A minibinder for a gluconate 2-dehydrogenase subunit 3 family protein

A tyrosine on one of the target's helices lay at the heart of the site, beneath the third helix of a 64-residue minibinder. The target was an actinomycete protein of the gluconate 2-dehydrogenase subunit 3 family, possibly a single domain of it. All structures and outcomes here were computed, and real binding may differ.

Target sequence: MSTLSTYQRDTFARLADVLIPATGSLPTATGAGTQDGLIDDALSYRPDLAEAFTRALELTVDTEATVAVELLASSHPEEFFALTLLTTGAYYLSPTVRETLKYHQGTPRPVHDDVETYVDMLESVVERGPLYRATD

Starting binder sequence: MTEAMKKAMEKMIKELSEQEDKFSPEQKEALRFLKKELKKGDSSNMPNINLILMPLAANFLLKQ

A model of the two together, with the target as the first chain:
Amino acid sequence: MSTLSTYQRDTFARLADVLIPATGSLPTATGAGTQDGLIDDALSYRPDLAEAFTRALELTVDTEATVAVELLASSHPEEFFALTLLTTGAYYLSPTVRETLKYHQGTPRPVHDDVETYVDMLESVVERGPLYRATD
Amino acid sequence: MTEAMKKAMEKMIKELSEQEDKFSPEQKEALRFLKKELKKGDSSNMPNINLILMPLAANFLLKQ
């Protein structure tokens, strides 16, 4: 069962889309469904952050989302960190987001760093662990 | 990208650094890349920073 009320979930959804706007083929936070189930999963991983997360929503319930994020960042660092970590963590729990991150690295980036290779390796470690190594 | 998101990313990177002993060599290189790019303050590279930061944060900060 979700511990977030509908009102809290609506507030979260608005803040989340400011934190994670759509970028290329990556959806917004709400476009990935972050507010529906994924945030509850993230909170289950870090119940120690739930109080600060809830305070972030309470402080900003009547504030326009862009202004709210700046208020939290400037004046409420504990609450802001809980909000941002749980939002980005929940977003990454989306299979759609994970799949997009795995294959979206084809966009232009600094030629001296292989960002695509790093993301590919990180995905491999998270899913399977180092059970064996292929010969390079 | 806003100053607010930069502060959040800096804190996540700091906490990831405290767990660096658990990282693979590739994850250590990814962390070094994140520190370098965020220090530059170039907002045009923030999407690439997010692409690398999200898996590390999920694995080491969220799913503890």

That tyrosine was the target's Tyr92, contacted by the binder's Met54, Pro55 and Ala58. The binder's first helix lay across the target's Phe80, Phe81, Thr84 and Leu85. Each candidate was made from, and compared with, the best design so far, called the template. Edits always refer to binder residues.

The first candidate carried Asn48Ile, in the third helix, where the asparagine grazed the target's Arg109. As far as predicted binding went, the edit was beneficial, and it entered the template. Ile48 nestled against the target's Pro108, Arg109, Pro110 and Tyr118. Proline and aromatic rings offer nonpolar surface, which a branched hydrocarbon probably covered better than an amide.

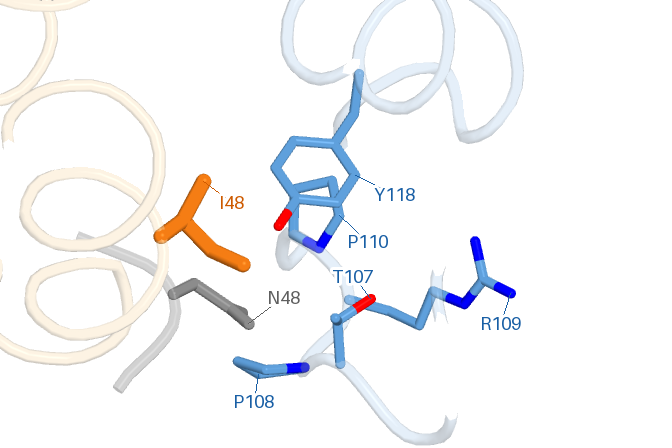
Asn48Ile near the target's Pro108, Pro110 and Tyr118, with the old side chain gray, the new one orange and target residues blue. Throughout, dashed lines are the polar contacts of just the one model drawn; the text goes by what most predictions agree on, which may be fewer bonds.

Glu37Tyr and Leu51Lys came together. Glu37, in the second helix, sat near the target's like-charged Asp113, while Leu51 touched its Leu26, Leu101, Thr107 and Pro108. With both in place, the binder roughly matched the template in the prediction, and neither was kept. The pose shifted, Tyr37 hydrogen-bonded to the backbone of the target's Asp114, and Lys51 met its Leu101 and His104. Relief of charge repulsion may have offset lost nonpolar contact.

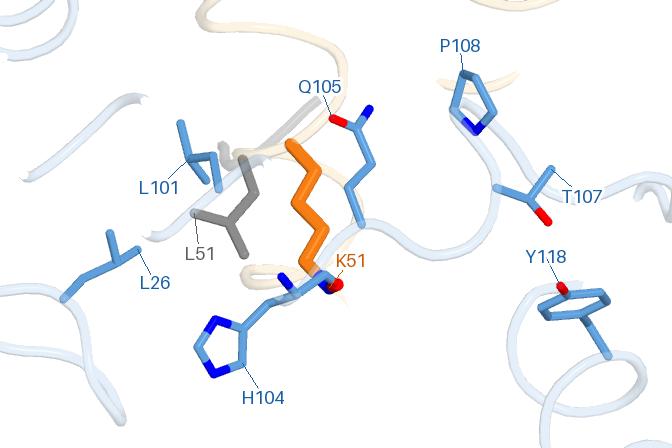
Leu51Lys beside the target's Leu26, Leu101, His104 and Pro108.

Gln27Asp changed a second-helix residue that brushed the target's Ser124 and Arg128. Modelled binding suffered, and the edit was dropped. Asp27 formed a salt bridge with Arg128, so the contacts did not explain the decline. An exposed ion pair may gain little, and aspartate generally suits helices less well than glutamine.

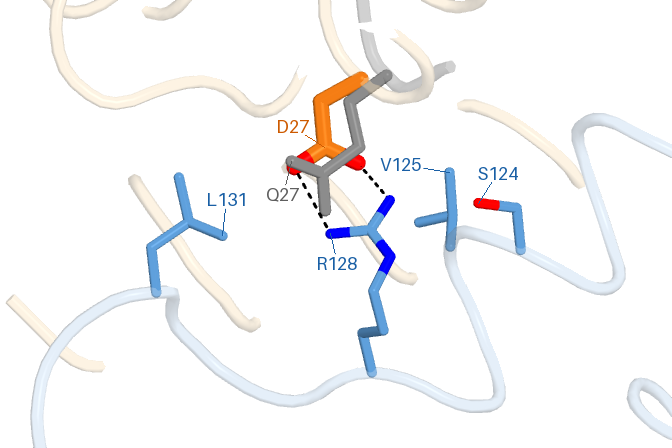
Gln27Asp near the target's Ser124 and Arg128.

Leu61Met altered a residue that rested on the target's Leu85 and made a backbone hydrogen bond to its Arg46. With the edit applied, predicted binding was greatly reduced, and leucine stayed. Met61 kept both contacts and also reached the target's Phe81. The loss had no evident cause, though leucine's branched shape may have fitted better.

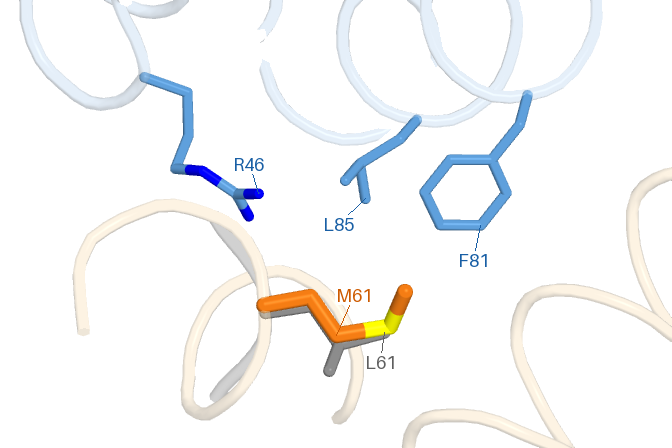
Leu61Met among the target's Arg46, Phe81 and Leu85.

Leu51Met was paired with Met54Gly. Leu51 lay against the target's Leu26, Leu101, Thr107 and Pro108, and Met54 against its Thr88 and Tyr91. The pair was predicted to be beneficial and was carried forward. Met51 kept the leucine's partners and added the target's Leu122, while Gly54 only skimmed Thr88 and Tyr92. Longer reach at one position or less crowding at the other could have helped, but neither edit was tried alone.

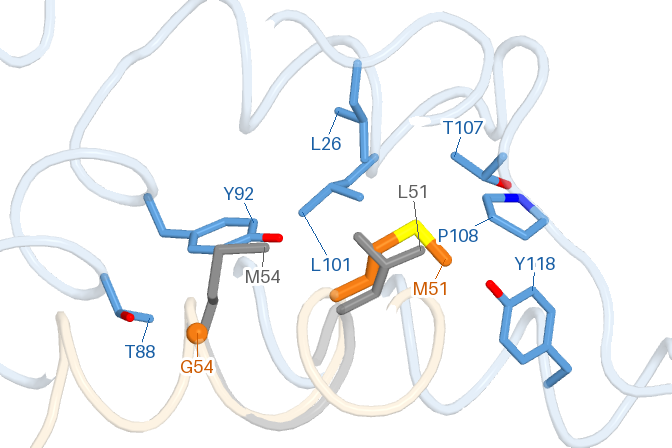
Leu51Met and Met54Gly with the target's Leu26, Thr88, Tyr92 and Leu101.

Pro55Ala replaced the proline that sat against the target's Tyr92 and Val125. With alanine in place, the binder was predicted to underperform the template by a wide margin, and the edit was discarded. Ala55 touched the same residues, but the pose moved and the binder's Gln27 lost its hydrogen bond to the backbone of the target's Ser124. The proline ring may have set the local helix shape as well as supplying contact.

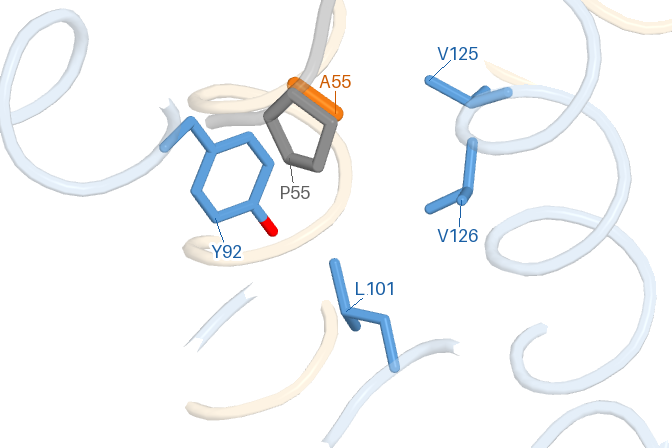
Pro55Ala next to the target's Tyr92 and Val125.

Ala4Gly and Lys11Arg both fell in the first helix, where Ala4 touched the target's Ala73 and Phe80, and Lys11 its Phe81. Computed binding improved, and both joined the template. Gly4 made only faint contact with the same partners, and Arg11 stayed on Phe81. Arginine's flat guanidinium group can lie well against an aromatic ring, although the gain could not be assigned to either edit.

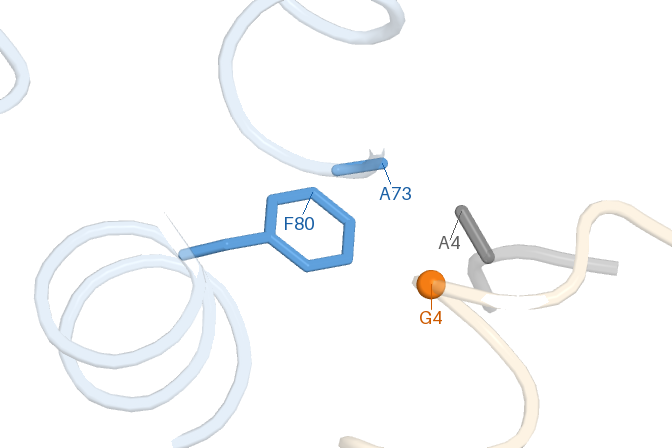
Ala4Gly beside the target's Ala73 and Phe80.

Leu62Glu came at the end of the third helix, where the leucine was surrounded by the target's Ala42, Tyr45, Leu85, Gly89 and Leu93. With the edit applied, expected binding was sharply reduced, and the template stood. The prediction offered no reliable placement for the binder. Burying a carboxylate in this largely nonpolar pocket probably cost too much in lost hydration.

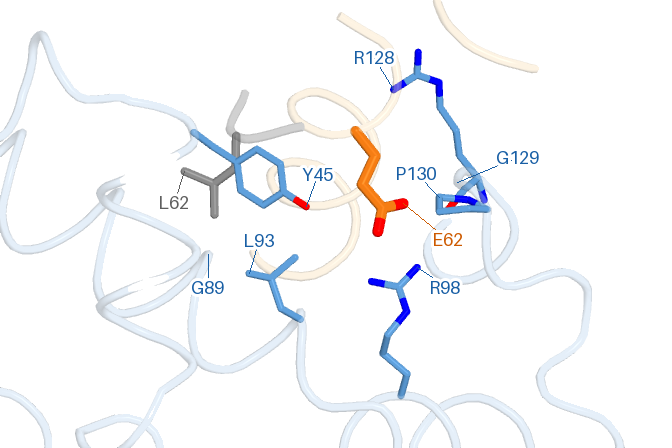
Leu62Glu, laid onto the earlier design's pose, near the target's Tyr45, Gly89 and Leu93.

Arg11Tyr and Glu15Tyr were tried together. Arg11 leaned on the target's Phe81, and Glu15 lightly touched its Arg46 and Phe81. For predicted binding the pair was highly detrimental, and it was set aside. No trustworthy arrangement of the complex emerged. The rings may have crowded the area around Phe81, but this candidate could not separate their effects.

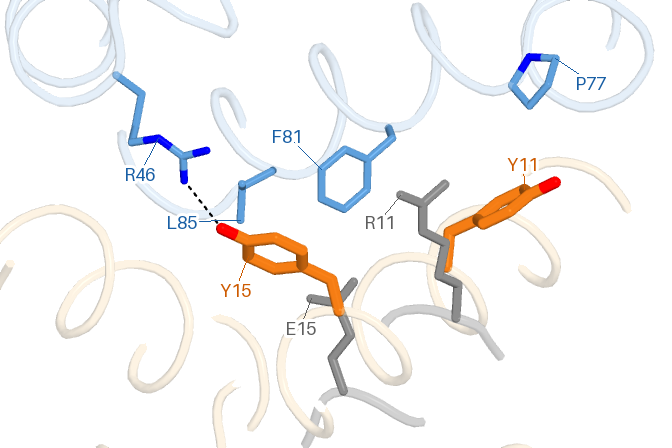
Arg11Tyr and Glu15Tyr near the target's Arg46, Phe81 and Leu85.

Asn59Asp changed a third-helix residue that hydrogen-bonded to the target's Arg98 and to the backbone of its Val125. With aspartate in place, the binder outperformed the template in the prediction and replaced it. Asp59 formed a salt bridge with Arg98, which also gained a hydrogen bond to the backbone of the binder's Pro55. The edit added charge with almost no change in shape, probably strengthening a pairing that was already well positioned.

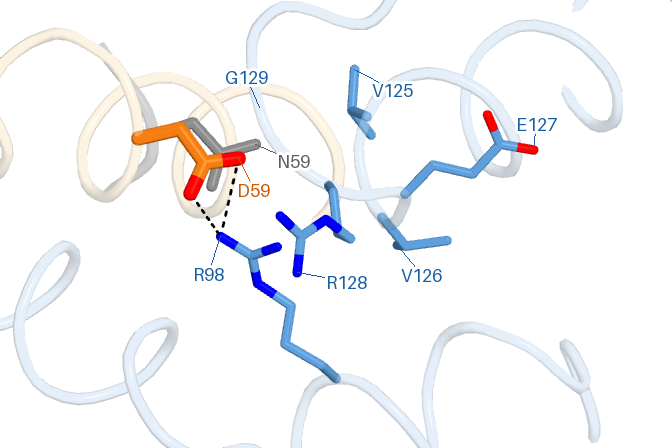
Asn59Asp with the target's Arg98 and Val125.

Lys40Ile was combined with Leu56Ala. Lys40, in the second helix, just reached the target's His112, and Leu56 covered its Val125. Predicted binding suffered badly, and both edits were dropped. Neither new residue held a lasting contact, and in the shifted pose the binder's Glu26 and Glu29 left the target's Ser124 and Met121. Uncovering Val125 was a plausible cause, though Ile40 may have contributed.

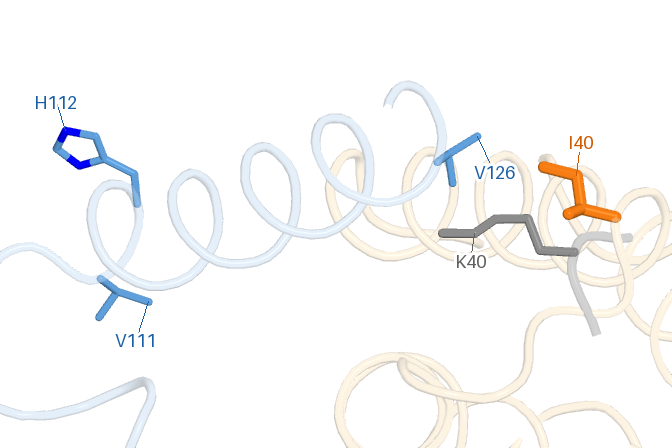
Lys40Ile near the target's Val111 and His112.

Phe23Met altered a binder loop residue that had no consistent contact with the target. With the edit applied, modelled binding was more or less maintained, and the template kept its phenylalanine. Met23 also stayed clear of the target, which probably explained why this exchange of nonpolar side chains mattered little.

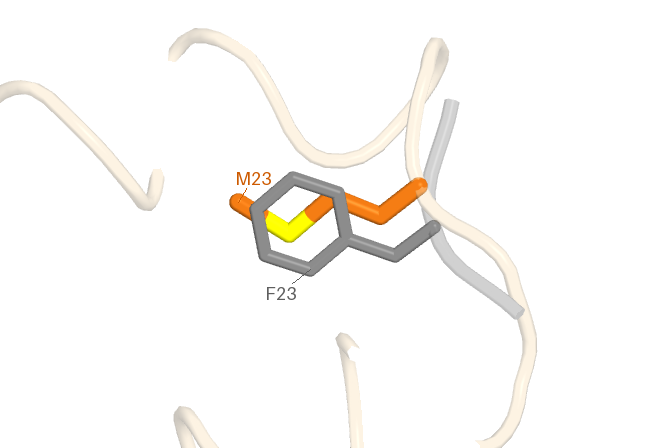
Phe23Met, with no target residue close enough to be drawn.

Pro55Glu returned to the proline, which lay on the target's Tyr92 and Val125 and now accepted a backbone hydrogen bond from its Arg98. The edit was predicted to be very detrimental and was not kept. Glu55 only grazed Tyr92 and Arg98, and the binder shifted, its second helix losing contacts with the target's Met121 and Ser124. Since alanine had also fared poorly, the missing ring seemed a likelier explanation than charge alone.

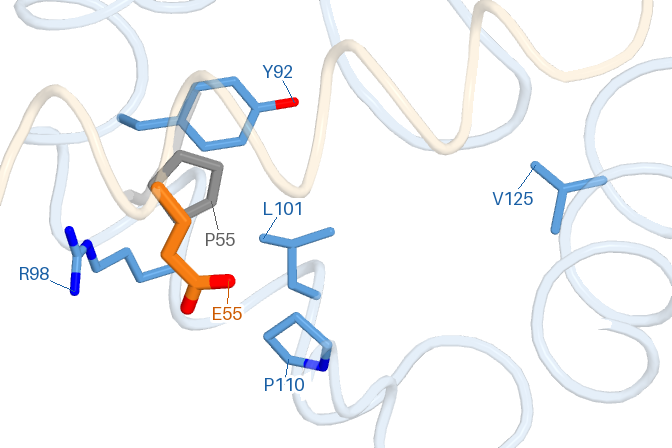
Pro55Glu among the target's Tyr92, Arg98 and Val125.

Lys40Met came with Ala58Tyr. Lys40 lay at the fringe of the target's His112, while Ala58 fitted against its Gly89 and Tyr92. With both in place, the binder was predicted to fall far short of the template, which was retained. Met40 found no stable partner, Tyr58 met the target's Leu93 instead, and the pose changed. The space over Gly89 was probably too tight for a ring, although losing Lys40 could also have mattered.

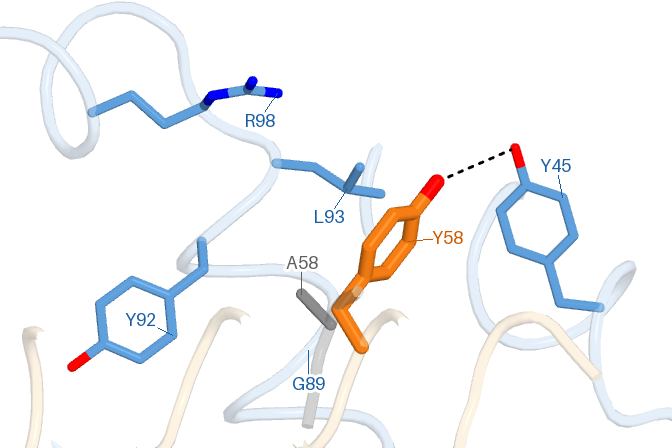
Ala58Tyr beside the target's Gly89, Tyr92 and Leu93.

Gly4Arg and Leu56Arg formed the next candidate. Gly4 skimmed the target's Ala73 and Phe80, and Leu56 rested on its Val125. Computed binding suffered severely, and neither edit was adopted. The binder could not be placed with any certainty. Both edits put a long, charged side chain against nonpolar surface, so either could have been responsible.

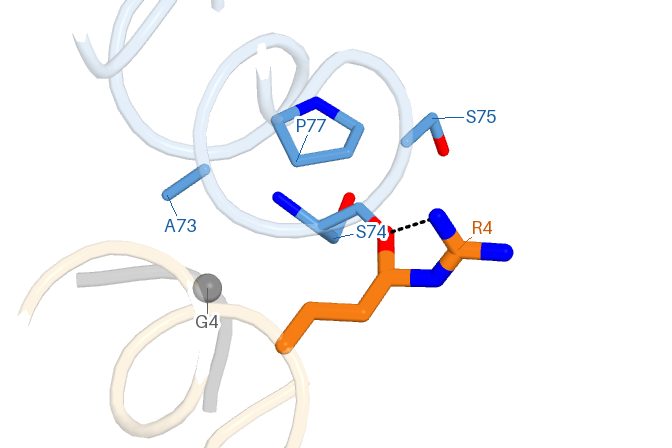
Gly4Arg near the target's Ala73, Ser74, Ser75 and Pro77.

Met5Trp and Lys63Phe lay at opposite ends of the binder. Met5 touched the target's Phe80 and Thr84, and Lys63 its Tyr45 and Leu93. With these applied, expected binding was reduced, and the pair was discarded. Trp5 kept the methionine's partners and added the target's Leu19, but Phe63 made no lasting contact, and the binder's Leu61 lost its backbone hydrogen bond to the target's Arg46. Losses at that end may have outweighed any gain from tryptophan.

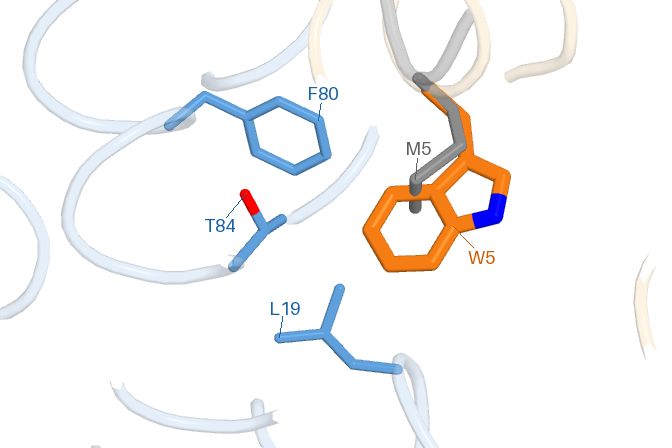
Met5Trp against the target's Leu19, Phe80 and Thr84.

Glu15Tyr was then tried alone, replacing a glutamate that brushed the target's Phe81. As far as predicted binding went, it was strongly detrimental, and glutamate stayed. Tyr15 settled against Phe81, but the pose shifted, and the binder lost contacts with the target's Thr84, Met121 and Ser124. The ring apparently gained its contact at the expense of the wider fit, which may also have accounted for the earlier result with Arg11Tyr.

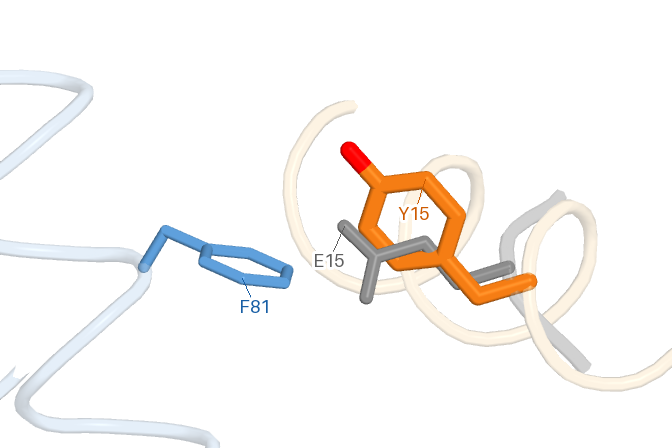
Glu15Tyr beside the target's Phe81.

The best design overall was the template completed by Asn59Asp, which also carried Ala4Gly, Lys11Arg, Asn48Ile, Leu51Met and Met54Gly. It was predicted to bind far better than the starting design, with a confidently modelled interface.

Final binder sequence: MTEGMKKAMERMIKELSEQEDKFSPEQKEALRFLKKELKKGDSSNMPIINMILGPLAADFLLKQ

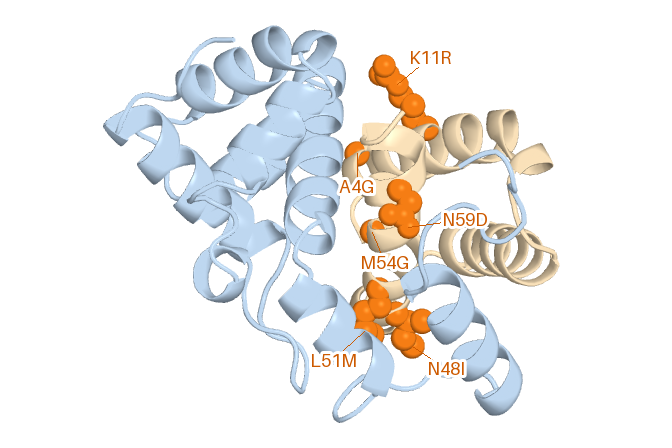
The whole final complex, with the target pale blue, the binder pale orange and the side chains that differ from the start as orange spheres.

The predictions favored a closely fitted, largely nonpolar third helix. They preferred isoleucine at binder position 48 against the target's Pro110 and Tyr118, proline at 55 on Tyr92, and leucines at 61 and 62 against Leu85 and the pocket around Gly89. Evidence from paired edits also supported methionine at 51 with glycine at 54, leucine at 56 over Val125, and a small residue at 58.

Charge was favored at binder position 59, where aspartate paired with the target's Arg98. In the first helix, Met5 and Met12 covered the target's patch around Phe80, Phe81 and Thr84, and Arg11, gained together with Gly4, lay on Phe81 and formed a salt bridge with Glu78 in the final model. The predictions argued against replacing Pro55, burying a charge at 62, and placing tyrosine at 15 or, less certainly, at 58. New contacts, even the salt bridge made by Asp27, were no assurance of better predicted binding, and the favored designs kept all three helices seated on the target.